# Editing a nanobody against a Leptospira cation efflux protein

The target was the cation efflux protein cytoplasmic domain-containing protein from Leptospira.

Target sequence: MGFDFSDEYKEIVQNILSDRFSQVSKVYDLKARSKGERKFLEFRLEFKKDVQPLDYPKILGSLLDDLKQEFPYTEIIIYPNQG

Starting nanobody, numbered sequentially rather than by an antibody scheme: QVQLVESGGGLVQPGGSLRLSCAASGFSLFDDESYYVGWFRQAPGQGLEAVAAIAGIGDNTYYADSVKGRFTISRDNSKNTLYLQMNSLRAEDTAVYYCAAWDVVVVSANGDFLYWGQGTLVTVSS

Folding the sequences together gives this model.
């Protein structure tokens, strides 16, 4: 049995996004789980309509850096969509 | 081994034109919908600025506001090569230009989601 961290992790991810990443319109399908000592965080992310794919690497790189700091030892997968 | 190699930089007067090339080896730039390919630049003492991008498949192109109408990104799939045609060049376009490729999906465990070249210098000066 895994312990479900999704609600707690979603709140933390949403706070990071609202604080520093105004280019993101929403996060959904967030899943956070553990298997032994391995932790996983996976979610879908929608950018605002005016954000272009050429901007994705800078935004997602900064976001990933923040998430790695917040969730050490956690494998993170982000599925970005355009709004 | 993945390599991106830029060429075509140089010294040009304001109002002039240059065409940059980015040749890829070790992977296909244009056979996979999961990649975007594009150009970034860094002026002396400045951070990186996204310039232009093109989807790996299709004709969707994207430009920074500062270059719209002056720069054109394009590709030649048979040569696995990306191009940037730069017209009406200005002093503020002076920078090292980098070719880059990135995935749509970000996976933290697999290292970089971007591949970069070494850059080519463009100097716009009288």
């Amino acid at each position: 049995m895994g312990f479900d961290f999704s609600d707690e992790y979603k709140e933390i991810v949403q706070n990071i996004l609202s604080d520093r990443f105004s280019q993101v319109s929403k996060v959904y399908d967030l899943k956070a789980r553990s298997k032994g000592e391995r932790k996983f965080l996976e979610f879908r992310l929608e950018f605002k309509k005016d954000v272009q794919p050429l901007d994705y690497p800078k935004i997602l790189g900064s976001l990933l850096d923040d998430l790695k700091q917040e969730f050490p030892y956690t494998e993170i997968i982000i599925y970005p969509n355009q709004g | 081994q993945v390599q991106l190699v830029e060429s075509g930089g140089g010294l040009v007067q304001p109002g002039g034109s240059l065409r940059l090339s980015c040749a890829a080896s070790g992977f296909s730039l244009f056979d996979d919908e999961s990649y975007y390919v594009g150009w970034f630049r860094q002026a002396p003492g400045q951070g990186l600025e996204a310039v232009a991008a093109i989807a790996g498949i299709g004709d969707n192109t994207y430009y920074a506001d500062s270059v719209k109408g002056r720069f054109t990104i394009s590709r030649d799939n048979s040569k696995n090569t990306l191009y940037l045609q730069m017209n009406s060049l200005r002093a503020e376009d002076t920078a090292v230009y980098y070719c880059a490729a990135w995935d749509v999906v970000v996976v933290s465990a697999n290292g970089d989601f971007l591949y970069w070249g070494q850059g080519t210098l463009v100097t716009v000066s009288s």

All structures and effects on binding here were computational judgments of a predicted interface, not measurements.

## Round 1: p.Tyr36Arg

The edit p.Tyr36Arg, in the binder's CDR1, was predicted to impair binding. It exchanged an aromatic ring for a flexible, positively charged side chain. Neither version of the nanobody could be placed reliably on the target, so contacts could not explain the result. The starting design remained the template, the best design so far and the basis for the next edit.

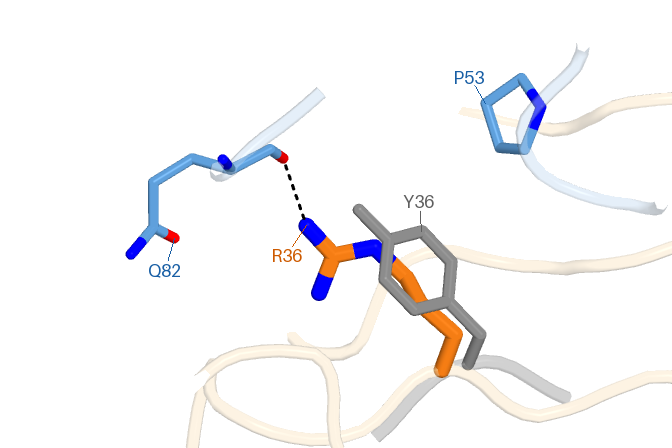
The p.Tyr36Arg edit, with the old side chain in gray, the new one in orange, and target Pro53 and Gln82 in blue. Throughout, dashed lines are the polar contacts of just the one model drawn; a bond that most other predictions lack is treated as absent in the text.

## Round 2: p.Tyr36Met

At the same position, p.Tyr36Met was predicted to diminish binding. The docking was still uncertain. Since both a charged and a nonpolar replacement fared worse, tyrosine's ring or hydroxyl may have been useful, and the template kept it.

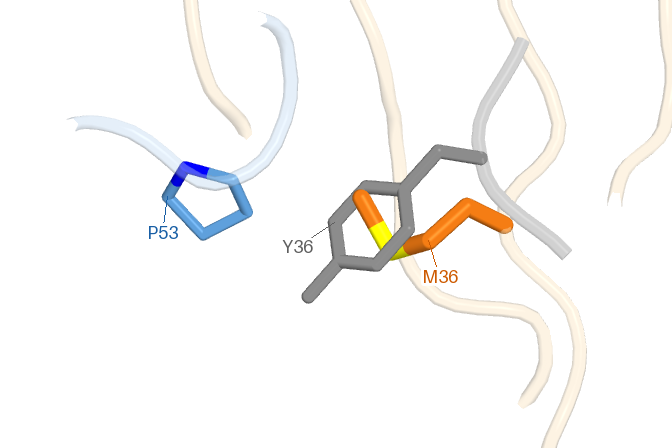
The p.Tyr36Met edit, shown with target Pro53.

## Round 3: p.Val106Trp

In CDR3, p.Val106Trp was predicted to be harmful. A compact, branched side chain gave way to a bulky indole, but the added hydrophobic surface brought no well-defined binding mode. The loss could not be traced to any contact, and Val106 stayed in the template.

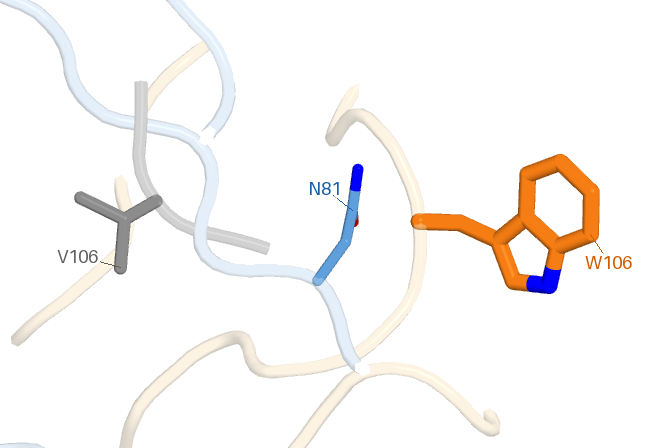
The p.Val106Trp edit with target Asn81, the old binder superimposed on the new pose.

## Round 4: p.Ala53Phe

The CDR2 edit p.Ala53Phe was predicted to impair binding. It added a phenyl ring where the binder had carried only a methyl group. With the nanobody's placement unresolved before and after, the cause remained open, and the edit was dropped.

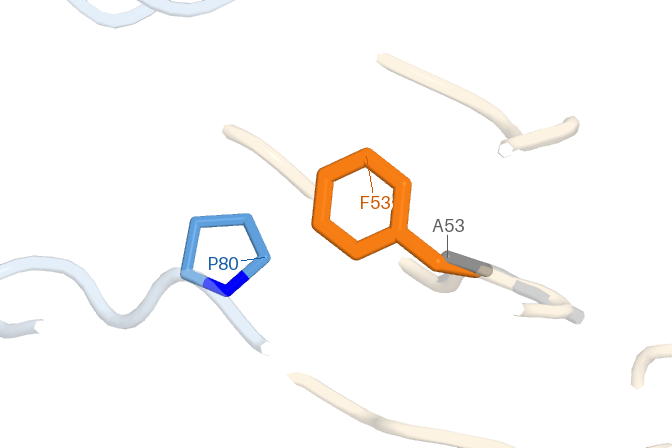
The p.Ala53Phe edit with target Pro80, the old binder overlaid on the new pose.

## Round 5: p.Ser108Met

Binding was predicted to diminish with p.Ser108Met, in CDR3. Replacing a short polar side chain with a long, flexible, nonpolar one left the complex too uncertain to interpret. The starting design continued as the template.

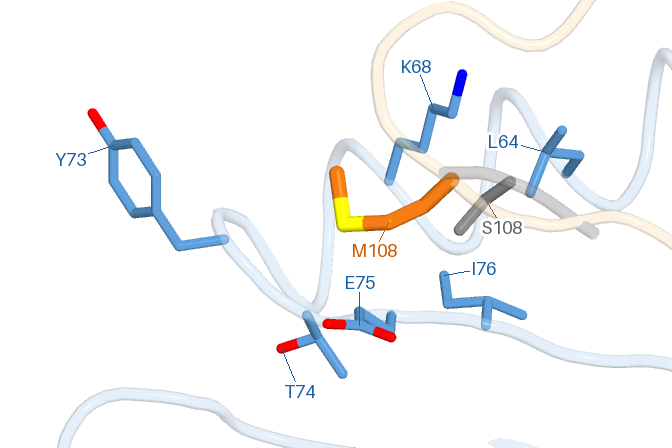
The p.Ser108Met edit, shown with target Leu64, Lys68, Tyr73, Thr74, Glu75 and Ile76.

## Round 6: p.Ser108Val

The edit p.Ser108Val was predicted to improve binding. The nanobody, previously without a dependable placement, now adopted a pose in which Val108 just grazed Ile76 on a target strand. So slight a contact hardly accounted for the gain. One possibility was that β-branched valine, which favors an extended backbone more than serine or methionine does, helped CDR3 line up with that strand. This design became the template.

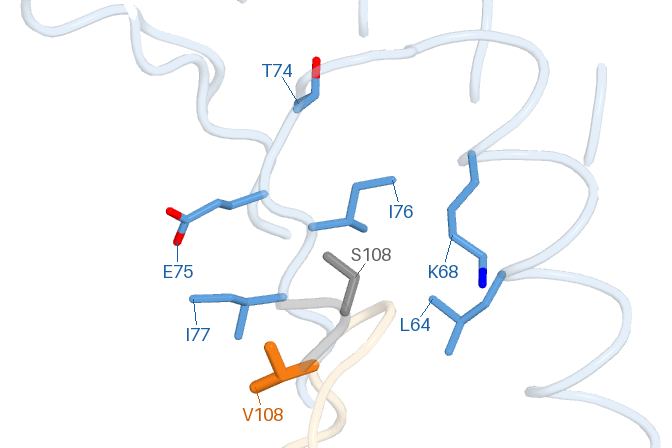
The p.Ser108Val edit, shown with target Leu64, Lys68, Thr74, Glu75, Ile76 and Ile77.

## Round 7: p.Val105Asn

The CDR3 edit p.Val105Asn was predicted to be harmless, leaving binding about the same. Valine and asparagine alike only brushed target Ile78, Tyr79 and Pro80, which suggested that the position did not need a hydrophobic side chain. Elsewhere, binder Ala109 lost its packing against target Lys68. The template was left as it was.

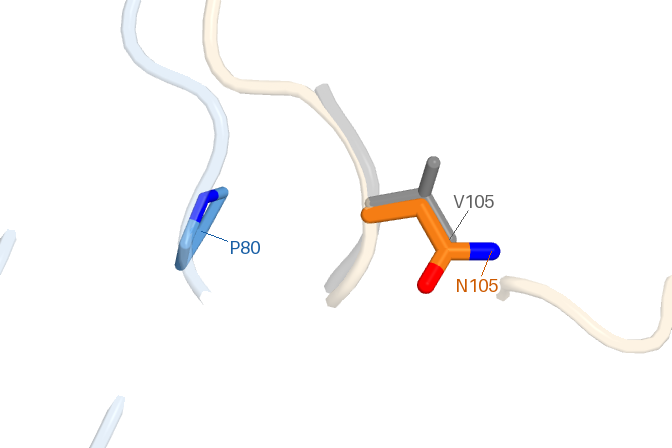
The p.Val105Asn edit, shown with target Pro80.

## Round 8: p.Val108Arg

The edit p.Val108Arg was predicted to boost binding. Whereas valine had skimmed target Ile76, arginine rested against target Ile77. Arginine has a nonpolar stem that can lie along a hydrophobic residue while its charged tip stays in water. Reach alone seemed an incomplete explanation, however, because the long methionine had fared poorly here. Arg108 was carried forward in the template.

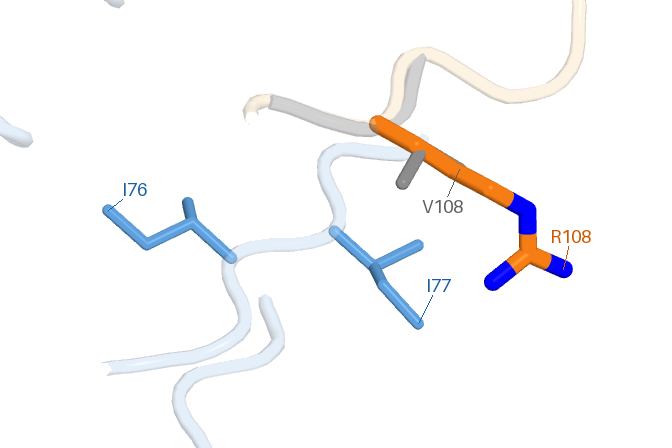
The p.Val108Arg edit, shown with target Ile76 and Ile77.

## Round 9: p.Ala109Ser

One residue further along CDR3, p.Ala109Ser was predicted to be helpful. Alanine had packed against target Lys68 and Ile76, while its backbone hydrogen-bonded to Lys68 and to the main chain of Ile76. Serine preserved those bonds and the Ile76 packing, and its hydroxyl added a hydrogen bond to the Ile76 backbone.

The packing against Lys68 disappeared, as did that between binder Arg108 and target Ile77. The new bond plausibly outweighed these losses, since a short hydroxyl side chain can satisfy an exposed strand edge without pushing the paired backbones apart. Ser109 joined the template.

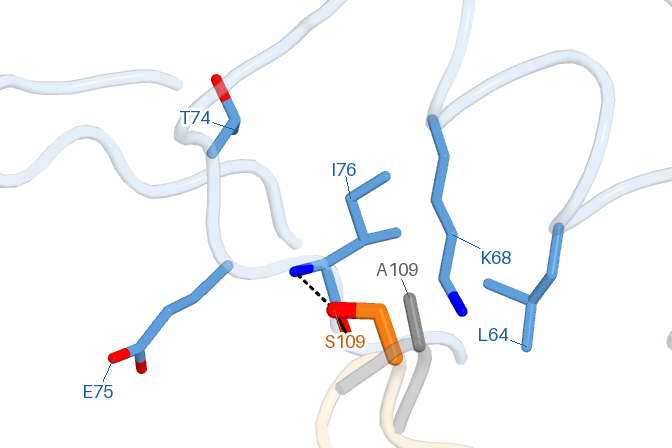
The p.Ala109Ser edit, shown with target Leu64, Lys68, Thr74, Glu75 and Ile76.

## Round 10: p.Asp112Val

Predicted binding was essentially unchanged by p.Asp112Val, in CDR3. Aspartate had made no lasting contact, whereas valine settled against Pro57 and Leu60 on a target helix. Its neighbors shifted as well: binder Phe113 traded target Leu60 for Pro57, binder Trp102 lost its packing with target Pro53, and binder Val107 lost that with target Pro80. Gains and losses appeared to cancel, and the template retained Asp112.

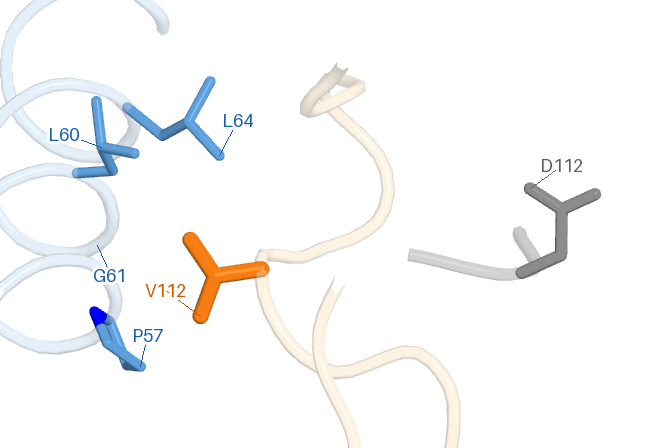
The p.Asp112Val edit with target Pro57, Leu60, Gly61 and Leu64, the old binder superimposed on the new pose.

## Round 11: p.Val104Leu

The CDR3 edit p.Val104Leu was predicted to impair binding severely. Leucine lay against target Tyr56, as valine had, but binder Trp102 lost both its hydrogen bond and its packing with target Pro53, and binder Tyr62 came away from target Leu54. A slightly longer, differently branched side chain had apparently kept its own contact at its neighbors' expense. Val104 was retained.

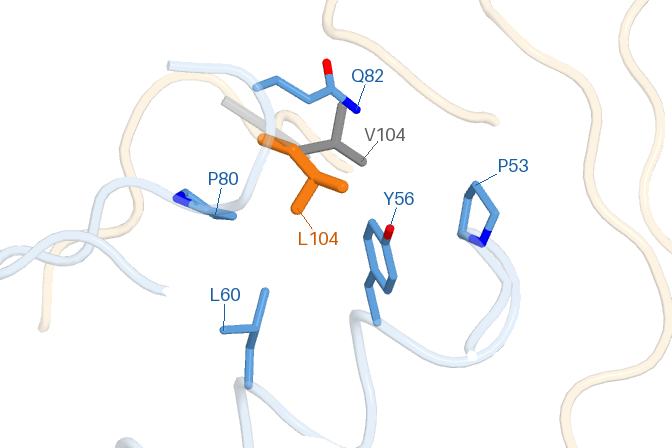
The p.Val104Leu edit, shown with target Pro53, Tyr56, Leu60, Pro80 and Gln82.

## Round 12: p.Val105Asn

Made on the template that now carried Arg108 and Ser109, p.Val105Asn was predicted to improve binding. Both side chains again made only glancing contact with target Ile78, Tyr79 and Pro80, so the contacts did not explain the gain. Asparagine may have suited the conformation or solvent exposure of the altered loop. The contrast with round 7 suggested that an edit's value depended on the surrounding sequence. Asn105 entered the template.

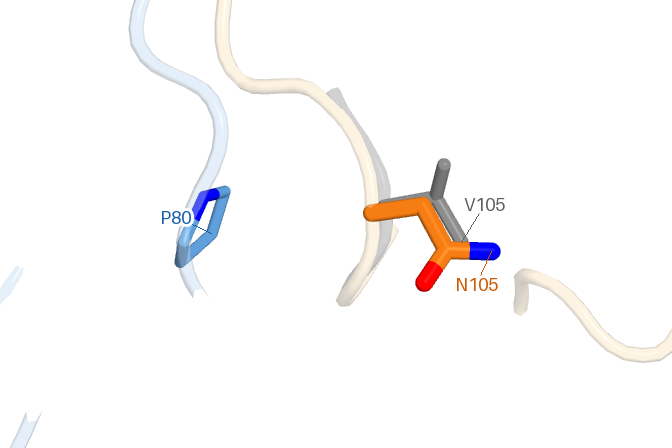
The p.Val105Asn edit of round 12, shown with target Pro80.

## Round 13: p.Trp102Met

Binding was predicted to diminish sharply with p.Trp102Met, in CDR3. Tryptophan had lain against target Pro53 and Pro57 and donated a hydrogen bond to the Pro53 backbone. Methionine touched target Pro57 and Leu60, but offered neither a donor nor a flat aromatic face for the proline rings, which probably explained much of the loss.

Binder Ala53 also parted from target Leu54, and binder Val104 from target Tyr56. New packing by binder Tyr36 with target Leu54 and Pro57, and by binder Asn110 with target Glu75, did not compensate. The edit was discarded.

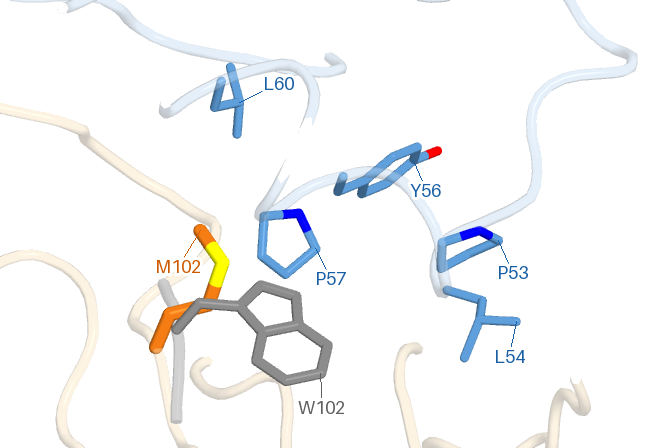
The p.Trp102Met edit, shown with target Pro53, Leu54, Tyr56, Pro57 and Leu60.

## Round 14: p.Trp102Tyr

The edit p.Trp102Tyr was predicted to be harmful, though less so than methionine. Tyrosine reproduced the hydrogen bond to the backbone of target Pro53 and the packing against Pro53 and Pro57, supporting the idea that this site favored an aromatic donor. The contacts did not reveal why it still fell short; the broader indole may simply have fitted better. Trp102 stayed in the template.

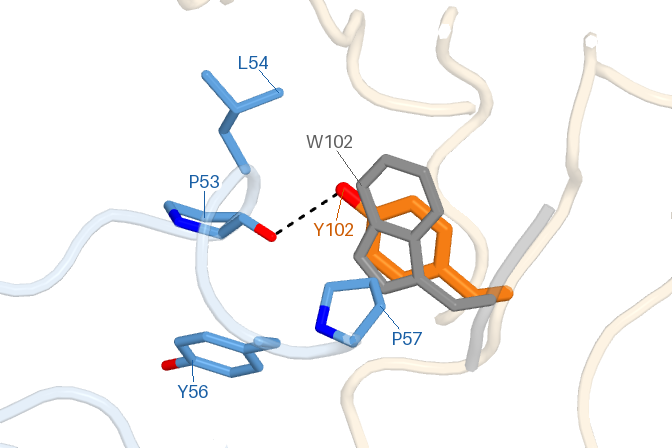
The p.Trp102Tyr edit, shown with target Pro53, Leu54, Tyr56 and Pro57.

## Round 15: p.Gly56Ala

In the binder's CDR2, p.Gly56Ala was predicted to be neutral. Neither glycine nor alanine engaged the target consistently, so the added methyl group presumably had little to contribute. Binder Phe113 lost its contact with target Leu60 at no evident cost. The edit was not carried forward.

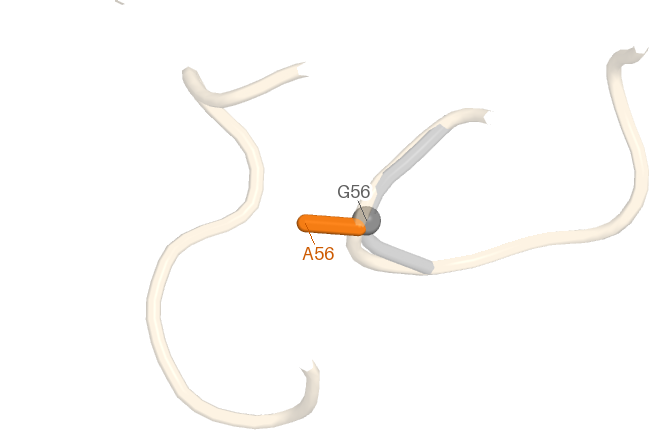
The p.Gly56Ala edit, with no target residue near enough to be drawn.

## Round 16: p.Asn105Gly

The edit p.Asn105Gly was predicted to impair binding. Glycine remained at the fringe of target Tyr79 and Pro80 but no longer reached Ile78. Binder Tyr36 gained a hydrogen bond to target Gln82, while packing was lost between binder Tyr62 and target Leu54 and between binder Trp102 and target Pro53. Being more flexible than either valine or asparagine, glycine may have loosened the loop. The template kept Asn105.

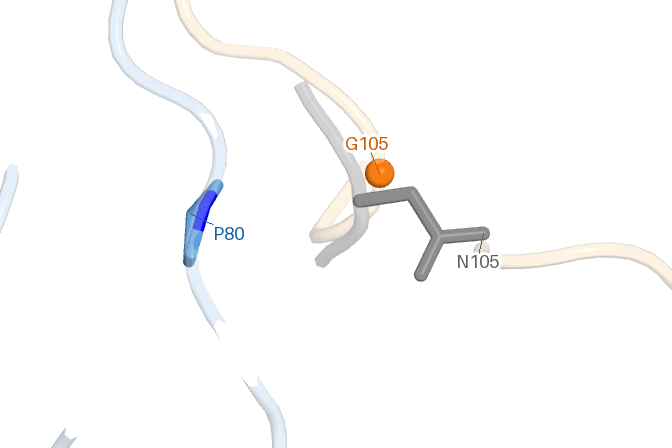
The p.Asn105Gly edit, shown with target Pro80.

## Round 17: p.Ser109Tyr

The edit p.Ser109Tyr was predicted to be very harmful. Tyrosine maintained the backbone hydrogen bonds to target Lys68 and Ile76 and extended the packing from Ile76 to Lys68 and Glu75. It lacked, however, serine's side-chain bond to the Ile76 backbone. Alanine had lacked that bond too, so the size of the loss suggested that bulk beside the paired strands was a further liability. Ser109 remained in the template.

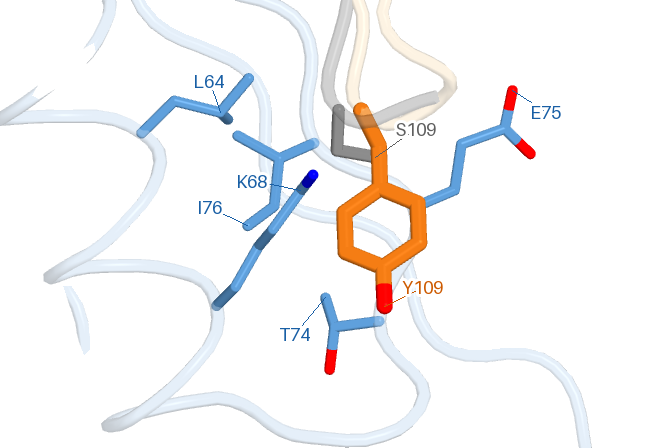
The p.Ser109Tyr edit, shown with target Leu64, Lys68, Thr74, Glu75 and Ile76.

## Round 18: p.Ala53Tyr

The CDR2 edit p.Ala53Tyr was predicted to diminish binding greatly. Alanine had sat against target Leu54, and tyrosine reached both Leu54 and Pro53. Binder Tyr62 lost its hold on those same target residues, and binder Phe113 left target Leu60. The new ring seemed to compete for a surface that the binder already covered, and the template was unchanged.

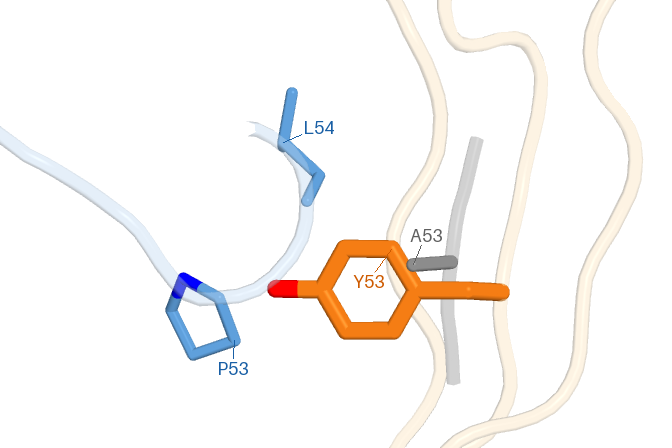
The binder's p.Ala53Tyr edit, shown with target Pro53 and Leu54.

## Round 19: p.Val104Lys

The edit p.Val104Lys was predicted to impair binding. Lysine gave up valine's packing against target Tyr56 and made only faint contact with target Pro80. Binder Tyr62 separated from target Gln52, and binder Trp102 lost its hydrogen bond and packing with target Pro53. Leucine had disturbed Trp102 in the same way, suggesting that longer side chains fitted poorly here, whether charged or not. The template kept Val104.

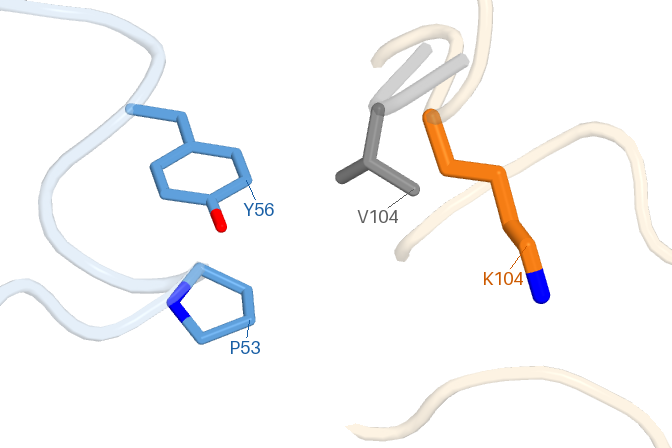
The p.Val104Lys edit, shown with target Pro53 and Tyr56.

## The final design

The best design overall was the template from round 12. It differed from the start by p.Val105Asn, p.Ser108Arg (reached through valine) and p.Ala109Ser, all in CDR3. It was predicted to bind far better than the starting nanobody, and its interface was modelled with confidence.

Final sequence: QVQLVESGGGLVQPGGSLRLSCAASGFSLFDDESYYVGWFRQAPGQGLEAVAAIAGIGDNTYYADSVKGRFTISRDNSKNTLYLQMNSLRAEDTAVYYCAAWDVNVVRSNGDFLYWGQGTLVTVSS

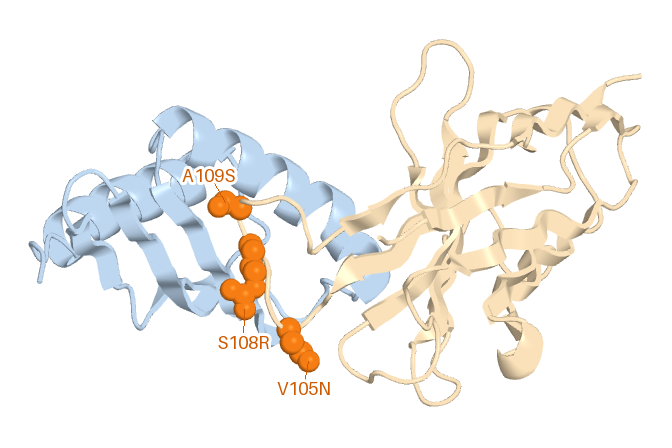
The whole final complex, with the target in pale blue, the binder in pale orange and the side chains that differ from the start as orange spheres.

## What this target wants from a binder

The predictions favored a binder that covered the target's helical surface from Pro53 to Leu64 with closely fitted, largely nonpolar side chains. Binder position 102 did best with an aromatic hydrogen-bond donor, tryptophan ahead of tyrosine, against target Pro53 and Pro57. Compact valine suited binder position 104, facing target Tyr56. Small alanine suited binder position 53, apparently leaving room for Tyr62 to cover target Gln52, Pro53 and Leu54. Binder Tyr36, Phe113 and Leu114, with framework residues Phe40 and Ala50, completed this patch.

They also favored pairing CDR3 with the target's strand, through main-chain hydrogen bonds from binder Val107 to target Ile78 and from binder Ser109 to target Ile76, with binder Val106 resting against target Tyr79. A small hydroxyl side chain served best at binder position 109. Asparagine at 105 and arginine at 108 were preferred as well, although neither made a substantial contact in the final model.

The predictions disfavored bulky rings at binder positions 53 and 109, longer side chains at 104, glycine at 105 and loss of the indole at 102. Extra packing by one residue brought no predicted benefit when it came at the cost of its neighbors' contacts or of a well-placed hydrogen bond.